Side-chain replacements in a minibinder for pyridoxamine 5'-phosphate oxidase

The target was pyridoxamine 5'-phosphate oxidase.

Target sequence: MGKIFDSIDDKLKAWIEQQPMWFVATAPLDAAGHVNISPRGHDSFSVLDAHRVGWVDYTGSGVETIAHLRENGRVCLMFNSFDSRPRIVRLHGQGTVSLPGEPAFEEVTALHPKHPSTRAVITVKVTRISDSCGWGVPIMQMSGERDLLRLQAEKKGPEGMAEYRTERNAQSIDGLPGFPSLG

Starting binder sequence: NRSGRNYTRAEQDLNLRILMEITEELLPGARDLAEARALVQDLADASDDGMEAAAARITPGMSPGVQEMARDAVEGVNRRELRREIRKMLQ

A model of the two together, with the target as the first chain:
């Protein structure tokens, strides 16, 4: 059976932040639109306080998350362990996209290594915190981090990355405005 | 450089890191490790004229973006260094 938490305490924060990856789920308002799930990793995620989390959003992670958050803000984050102590933690809330120069962008990027693929920051006001047993998740060992995301961004350079975002991130698969969103 | 284009040391190094990352990622999850190692060995053994084709053979299950990045990296890499690093990795 799972548990509902009133806040992200230090113990839960430590558990969340040690997971090597997590998942971000968002959806459009239109019932005919497509639900999105994005896997996330690298040194990008922080618990900011008892009801706020944030992460560095890299280019190429898909623009559906940004588009959905700008449209309606609804988000679920899922963290799960892969070791011998199974656990799933879900954070539900309202997400906000922040761009360079905005306070939340500067707050979150200051907590993580600079990364040339950085596009935005996403912060979530957490409204529901739960866990569950996770017995269906297999036991796995992480063998390493991938580096091609960073290397591609270095090869393209800042102007090449901006051009890539203009070409690839303008709209979601449902046609919602993507990056940079004008509303 | 084979294209007649001059590549800086930094560009050559970045291209080497890209190709090494691609080859290193083939091995830990390979369904057939012997086949994966053979493809990587073929890249190290390829002639200068055949190296693009050899690189294409190691990326067929990868996204079009990774495939393009591999082709571009072969054009600008120090090929002697690439062969040396692959052979060292395969030991």
């Amino acid at each position: 059976m799972g548990k509902i938490f009133d806040s992200i305490d230090d113990k839960l924060k430590a558990w969340i932040e040690q997971q090597p990856m997590w998942f971000v789920a968002t959806a459009p308002l239109d019932a005919a639109g497509h639900v999105n799930i994005s896997p996330r990793g690298h040194d990008s995620f922080s618990v900011l306080d008892a009801h706020r989390v944030g992460w560095v959003d890299y280019t190429g992670s898909g623009v559906e998350t940004i588009a959905h958050l700008r449209e309606n803000g609804r988000v679920c984050l899922m963290f799960n362990s892969f070791d011998s102590r199974p656990r799933i933690v879900r954070l539900h809330g309202q997400g906000t996209v922040s761009l360079p120069g905005e306070p939340a962008f500067e707050e979150v990027t200051a907590l993580h290594p600079k990364h040339p693929s950085t596009r935005a920051v996403i912060t979530v006001k957490v409204t529901r915190i739960s866990d569950s047993c996770g017995w269906g998740v297999p036991i796995m060992q992480m063998s390493g981090e991938r580096d091609l995301l960073r290397l591609q961004a270095e090869k393209k350079g800042p102007e090449g990355m901006a051009e890539y975002r203009t070409e690839r991130n303008a709209q979601s698969i449902d046609g919602l405005p993507g990056f940079p969103s004008l509303g | 450089n084979r294209s007649g284009r001059n590549y800086t040391r930094a560009e050559q190094d970045l291209n080497l890191r890209i190709l090494m990352e691609i080859t290193e990622e083939l091995l830990p999850g390979a369904r057939d490790l012997a086949e994966a190692r053979a493809l990587v060995q073929d890249l190290a053994d390829a002639s200068d004229d055949g190296m693009e084709a050899a690189a294409a053979r190691i990326t067929p299950g990868m996204s079009p973006g990774v495939q393009e990045m591999a082709r571009d990296a072969v054009e600008g890499v120090n090929r002697r260094e690439l062969r040396r690093e692959i052979r060292k990795m395969l030991q």

Nothing here rests on measurement; every structure and every effect on binding was predicted.

Round 1. The binder with R17K was predicted to be a weaker hit than the starting design, which served as the baseline and remained so. On binder helix 1, R17 had rested against target L151 and formed a salt bridge with E154, close to the like charge of target R150. The lysine variant could not be placed reliably on the target. Since lysine preserved the positive charge, the old contacts did not explain the decline.

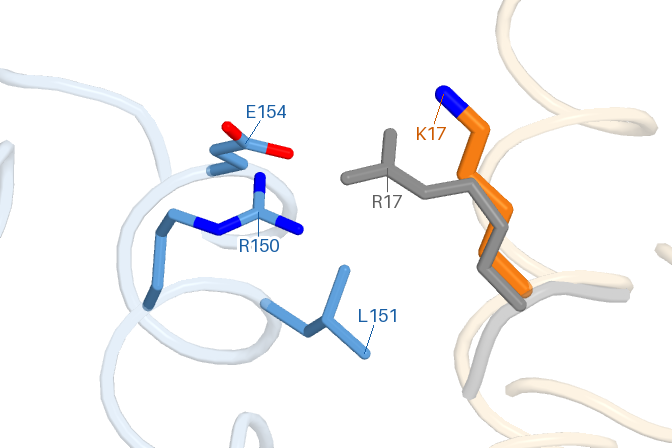
R17K beside target R150, L151 and E154, with the old side chain in gray, the new one in orange and the target residues in blue. These views use one predicted model apiece and draw its polar contacts as dashes; the discussion ignores those that don't recur across predictions.

Round 2. When L14H was applied, the modelled hold on the target weakened, and the replacement was dropped. Binder L14, also on helix 1, had lain against L151, E154 and K155 on a target helix. No dependable bound arrangement emerged with histidine. Glutamate and lysine carry their charges at the ends of hydrocarbon stems, and leucine probably covered those stems better than a flat, polar ring could.

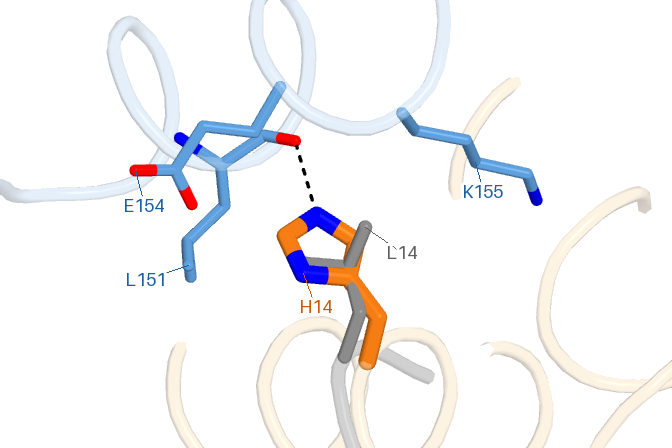
L14H on the binder, shown with target L151, E154 and K155.

Round 3. The E24R variant was set against the baseline, and its predicted binding was superior. On binder helix 1, E24 had made no lasting contact, whereas R24 formed a hydrogen bond to the backbone of E145 in a target loop. The close approach of like charges between binder E21 and target D147 also disappeared in this model. Arginine's reach and hydrogen-bond donors plausibly suited this acidic stretch of loop better than another carboxylate. E24R was carried forward.

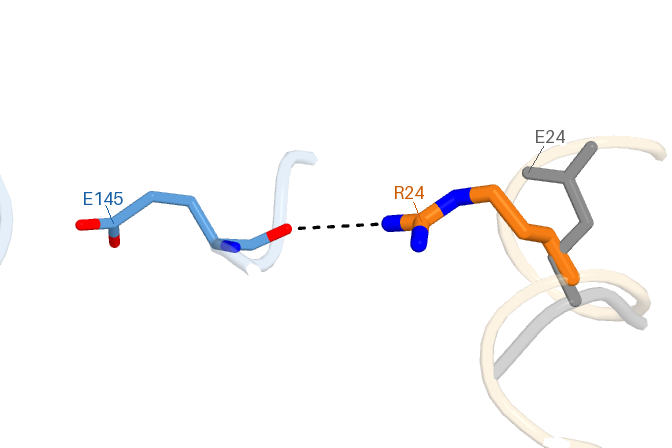
E24R on the binder, shown with target E145.

Round 4. On a quick pass, L14E seemed to hurt predicted binding badly, so leucine stayed. In the baseline, binder L14 sat against target E154 and K155; with glutamate, the binder's position became uncertain. A likely reading was that the replacement removed nonpolar contact and also brought a negative charge up to target E154, a cost that the neighbouring K155 did not offset.

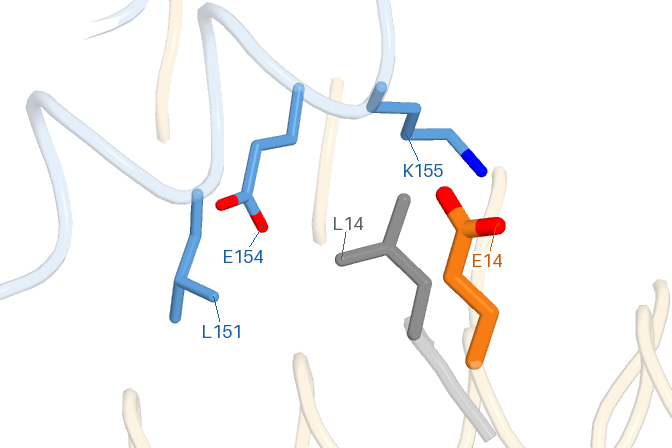
The L14E replacement near target L151, E154 and K155.

Round 5. Introducing L14R brought a decline in computed binding, and the baseline stood. The packing of binder L14 against target E154 and K155 was again at stake, and the new complex was too uncertain for its contacts to be read. With histidine and both signs of charge faring worse, this position appeared to depend on leucine's shape and nonpolar surface, despite its charged surroundings.

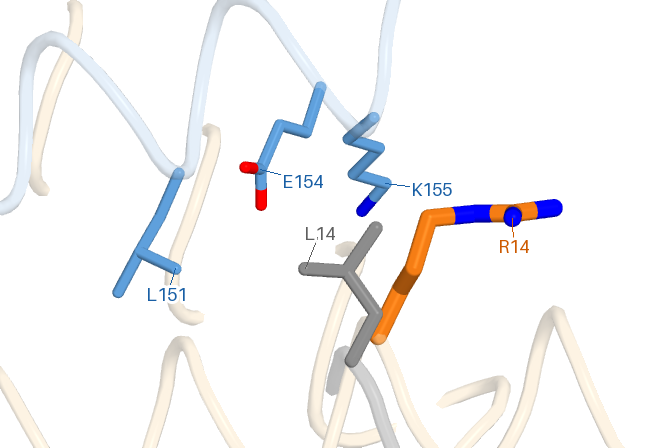
The L14R replacement near target L151, E154 and K155.

Round 6. The binder with G65E came out as a stronger predicted hit than the baseline. On binder helix 4, G65 had no persistent partner on the target, and E65 only grazed target Q152. So light a contact hardly accounted for the gain. Glutamate favors a helix more than glycine does, so a steadier helix 4 was one possible contribution. G65E joined E24R in the baseline.

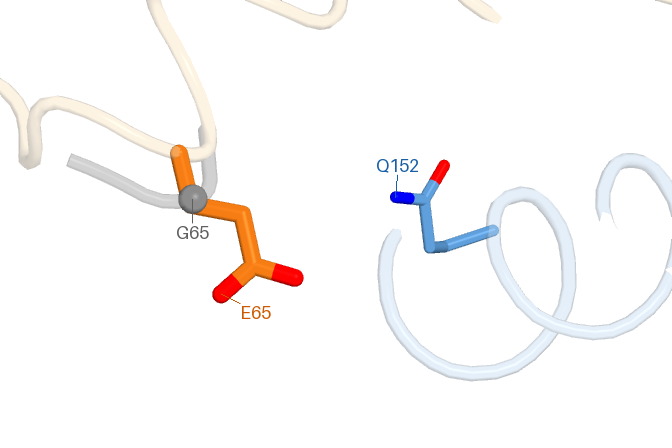
G65E on the binder, shown with target Q152.

Round 7. With R17A applied, binding was predicted to persist about unchanged, and the replacement was not adopted. Binder A17 still packed against target L151 but could not form arginine's salt bridge to E154. That bridge therefore seemed to add little overall, perhaps because the nearby target R150 offset the attraction. Why alanine was tolerated when lysine was not remained unexplained.

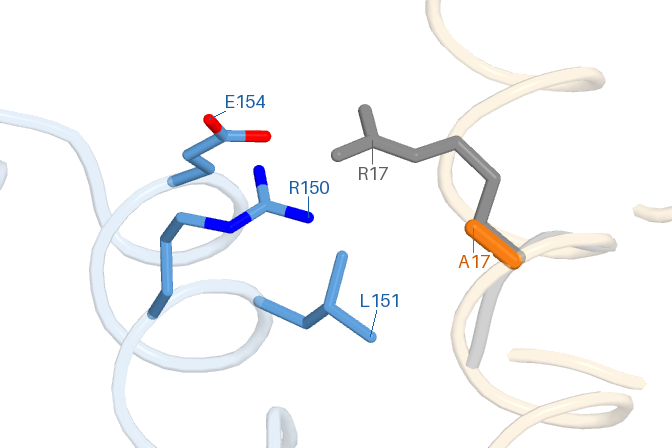
R17A alongside target R150, L151 and E154.

Round 8. Compared with the baseline, the A73W variant was far inferior in modelled binding and was set aside. Binder A73, on helix 4, had just brushed target K155, and the tryptophan variant yielded no trustworthy complex. The large indole may have crowded the target helix or disturbed the binder's own packing. A light contact did not necessarily mean that there was room to fill.

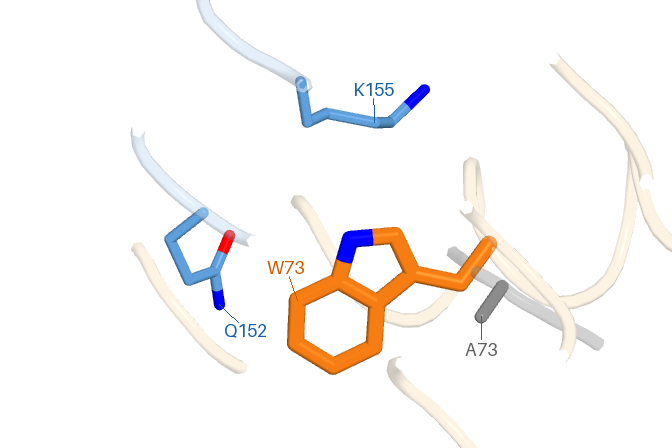
A73W alongside target Q152 and K155.

Round 9. At a glance, E25T seemed neutral for predicted binding, and glutamate was retained. Binder E25, on helix 1, had packed against R146 in the target loop and formed a salt bridge with it. The shorter, uncharged threonine kept no regular contact with the target. Exposed ion pairs often gain little over their separate interactions with water, which could be why losing this one cost so little.

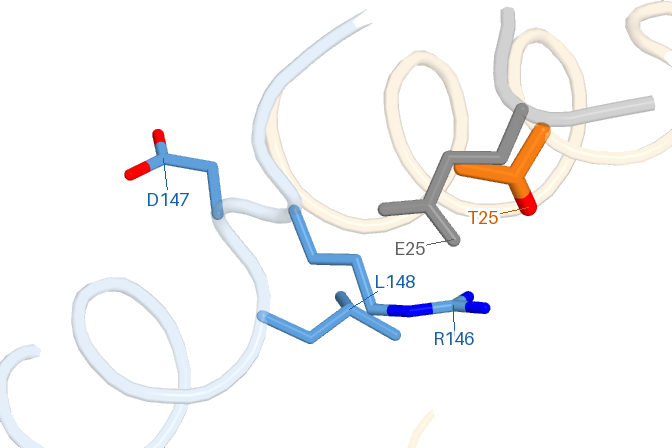
The E25T replacement near target R146, D147 and L148.

Round 10. Introducing P28L gave an improvement in predicted binding. At the end of binder helix 1, P28 had made only glancing contact with target S143, while L28 packed against that loop residue. The longer side chain probably extended the contact surface, and removing proline may also have let the helix finish more regularly. P28L was added to the baseline.

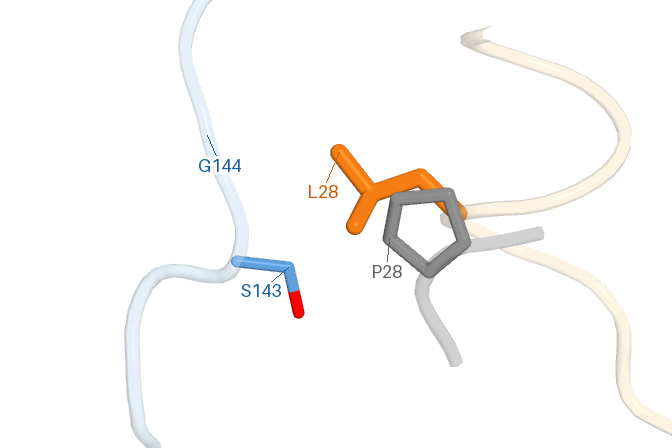
P28L on the binder, shown with target S143 and G144.

Round 11. The binder with N15Y was computed to be a hit comparable to the baseline. On binder helix 1, N15 had made a hydrogen bond to target K155, which Y15 scarcely reached. Meanwhile, binder D72 gained packing and a salt bridge with the same lysine, so one polar partner may have compensated for the other. The baseline kept asparagine.

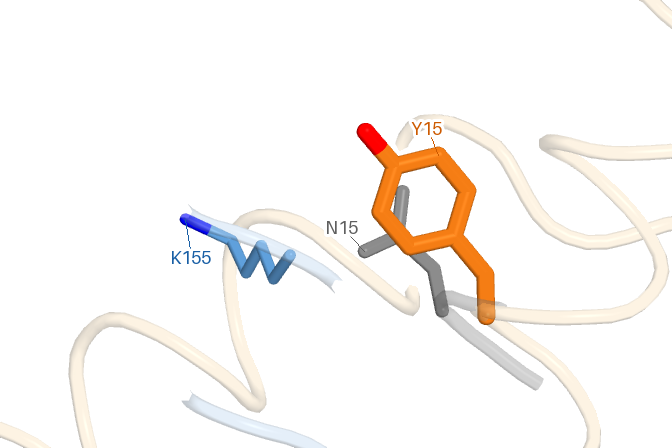
N15Y alongside target K155.

Round 12. When R17N was applied, the expected hold on the target stayed much the same, and arginine remained in place. Binder N17 only skimmed target L151, and both the salt bridge to E154 and the like-charge approach to R150 were gone. Binder V66 also lost its packing against target L148. As with alanine, the result suggested that arginine's contacts here were dispensable.

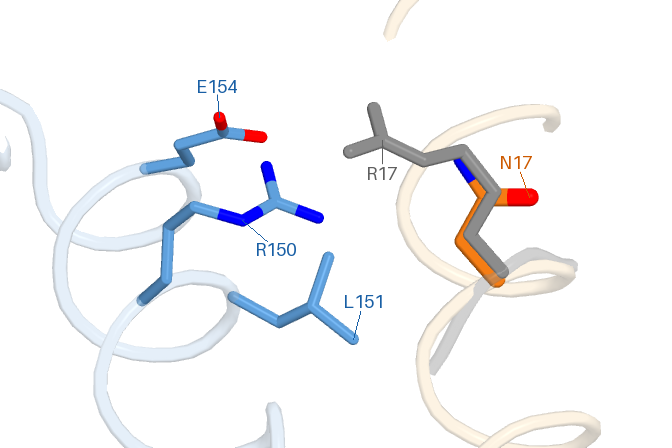
The R17N replacement near target R150, L151 and E154.

Round 13. Set against the baseline, the M69L variant showed superior predicted binding. On binder helix 4, M69 had lain against target L148 and Q152, whereas L69 met Q152 and K155. A turn away, binder E65 gained a hydrogen bond to target Y164 and a salt bridge with R168. The branched, less flexible leucine may have seated the helix so that E65 could reach these partners, though the direct and indirect effects could not be separated. M69L was carried forward.

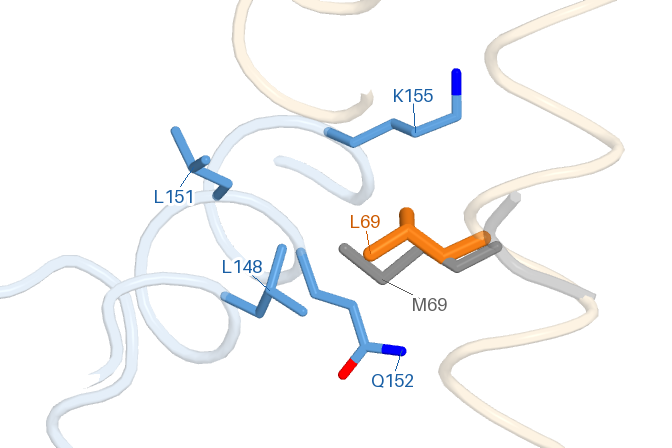
M69L on the binder, shown with target L148, L151, Q152 and K155.

Round 14. A quick pass on E25F pointed to a large loss of predicted binding, and it was discarded. Binder E25 now packed against target R146 and L148, with a salt bridge to R146 and a hydrogen bond to the D147 backbone. F25 kept the packing but neither polar interaction. Since threonine had been tolerated on an earlier baseline, the lost charge alone was an unlikely cause. More plausibly, a bulky ring covered polar loop groups without offering them a partner.

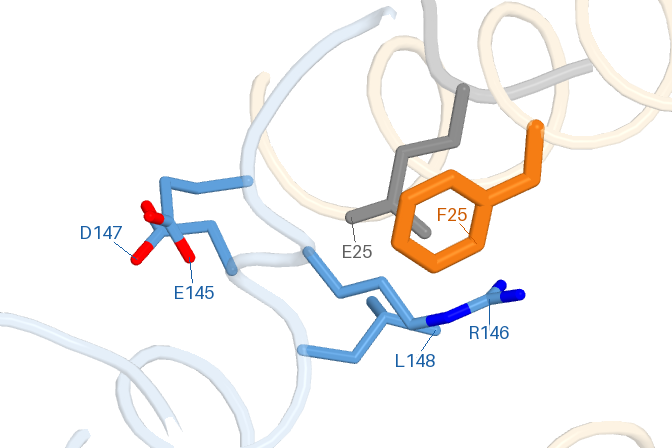
E25F alongside target E145, R146, D147 and L148.

Round 15. Introducing E21R produced a decline in modelled binding, leaving the baseline as it was. Binder E21, on helix 1, had made a hydrogen bond to the backbone of target D147 despite their like charges. R21 preserved the packing against target D147, L148 and L151 but bonded to the E145 backbone instead. Binder R24 lost its own bond there, and binder E25 lost its salt bridge to target R146 and its packing against L148. The new arginine apparently competed with its neighbour and unsettled the contacts along the loop.

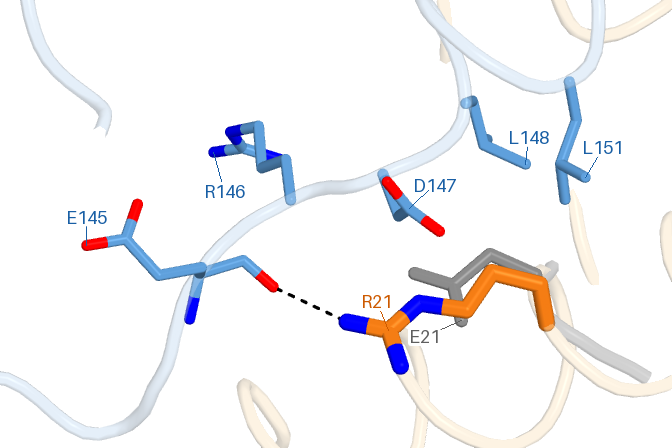
The E21R replacement near target E145, R146, D147, L148 and L151.

The best design overall was E24R+P28L+G65E+M69L. Its predicted binding was far better than that of the starting design, and its interface was modelled with confidence.

Final binder sequence: NRSGRNYTRAEQDLNLRILMEITRELLLGARDLAEARALVQDLADASDDGMEAAAARITPGMSPEVQELARDAVEGVNRRELRREIRKMLQ

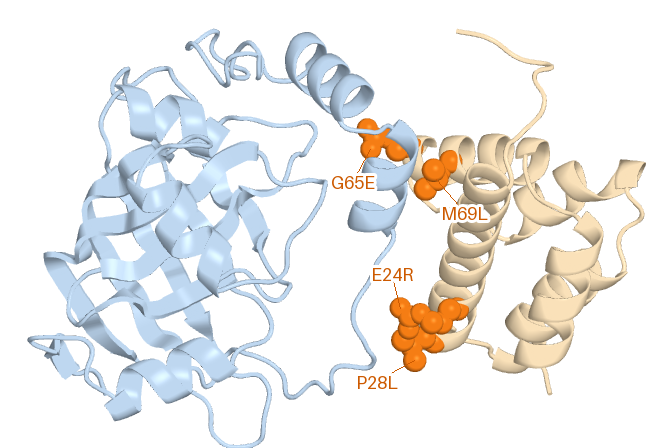
The whole final complex, with the target in pale blue, the binder in pale orange and the side chains that differ from the start as orange spheres.

The predictions favored a binder that laid medium-sized aliphatic side chains along the target helix from L148 to K155. Leucine was preferred at binder positions 14 and 69. Binder I18 covered target L151 and K155, and binder I22 covered L148, although neither isoleucine was varied. Glutamate was favored over glycine at binder position 65, where it reached target Y164 and R168 once L69 was present.

Along the target loop from S143 to D147, the models favored backbone hydrogen bonds from glutamate at binder position 21 and arginine at 24, with leucine at 28 against target S143. There was more latitude at binder position 15, which accepted tyrosine, at 17, which accepted alanine or asparagine, and at 25, which accepted threonine. The binder replacements to avoid, by these predictions, were histidine or a charged residue at 14, lysine at 17, arginine at 21, phenylalanine at 25 and tryptophan at 73, with glutamate at 14 and the bulky rings at 25 and 73 costing the most.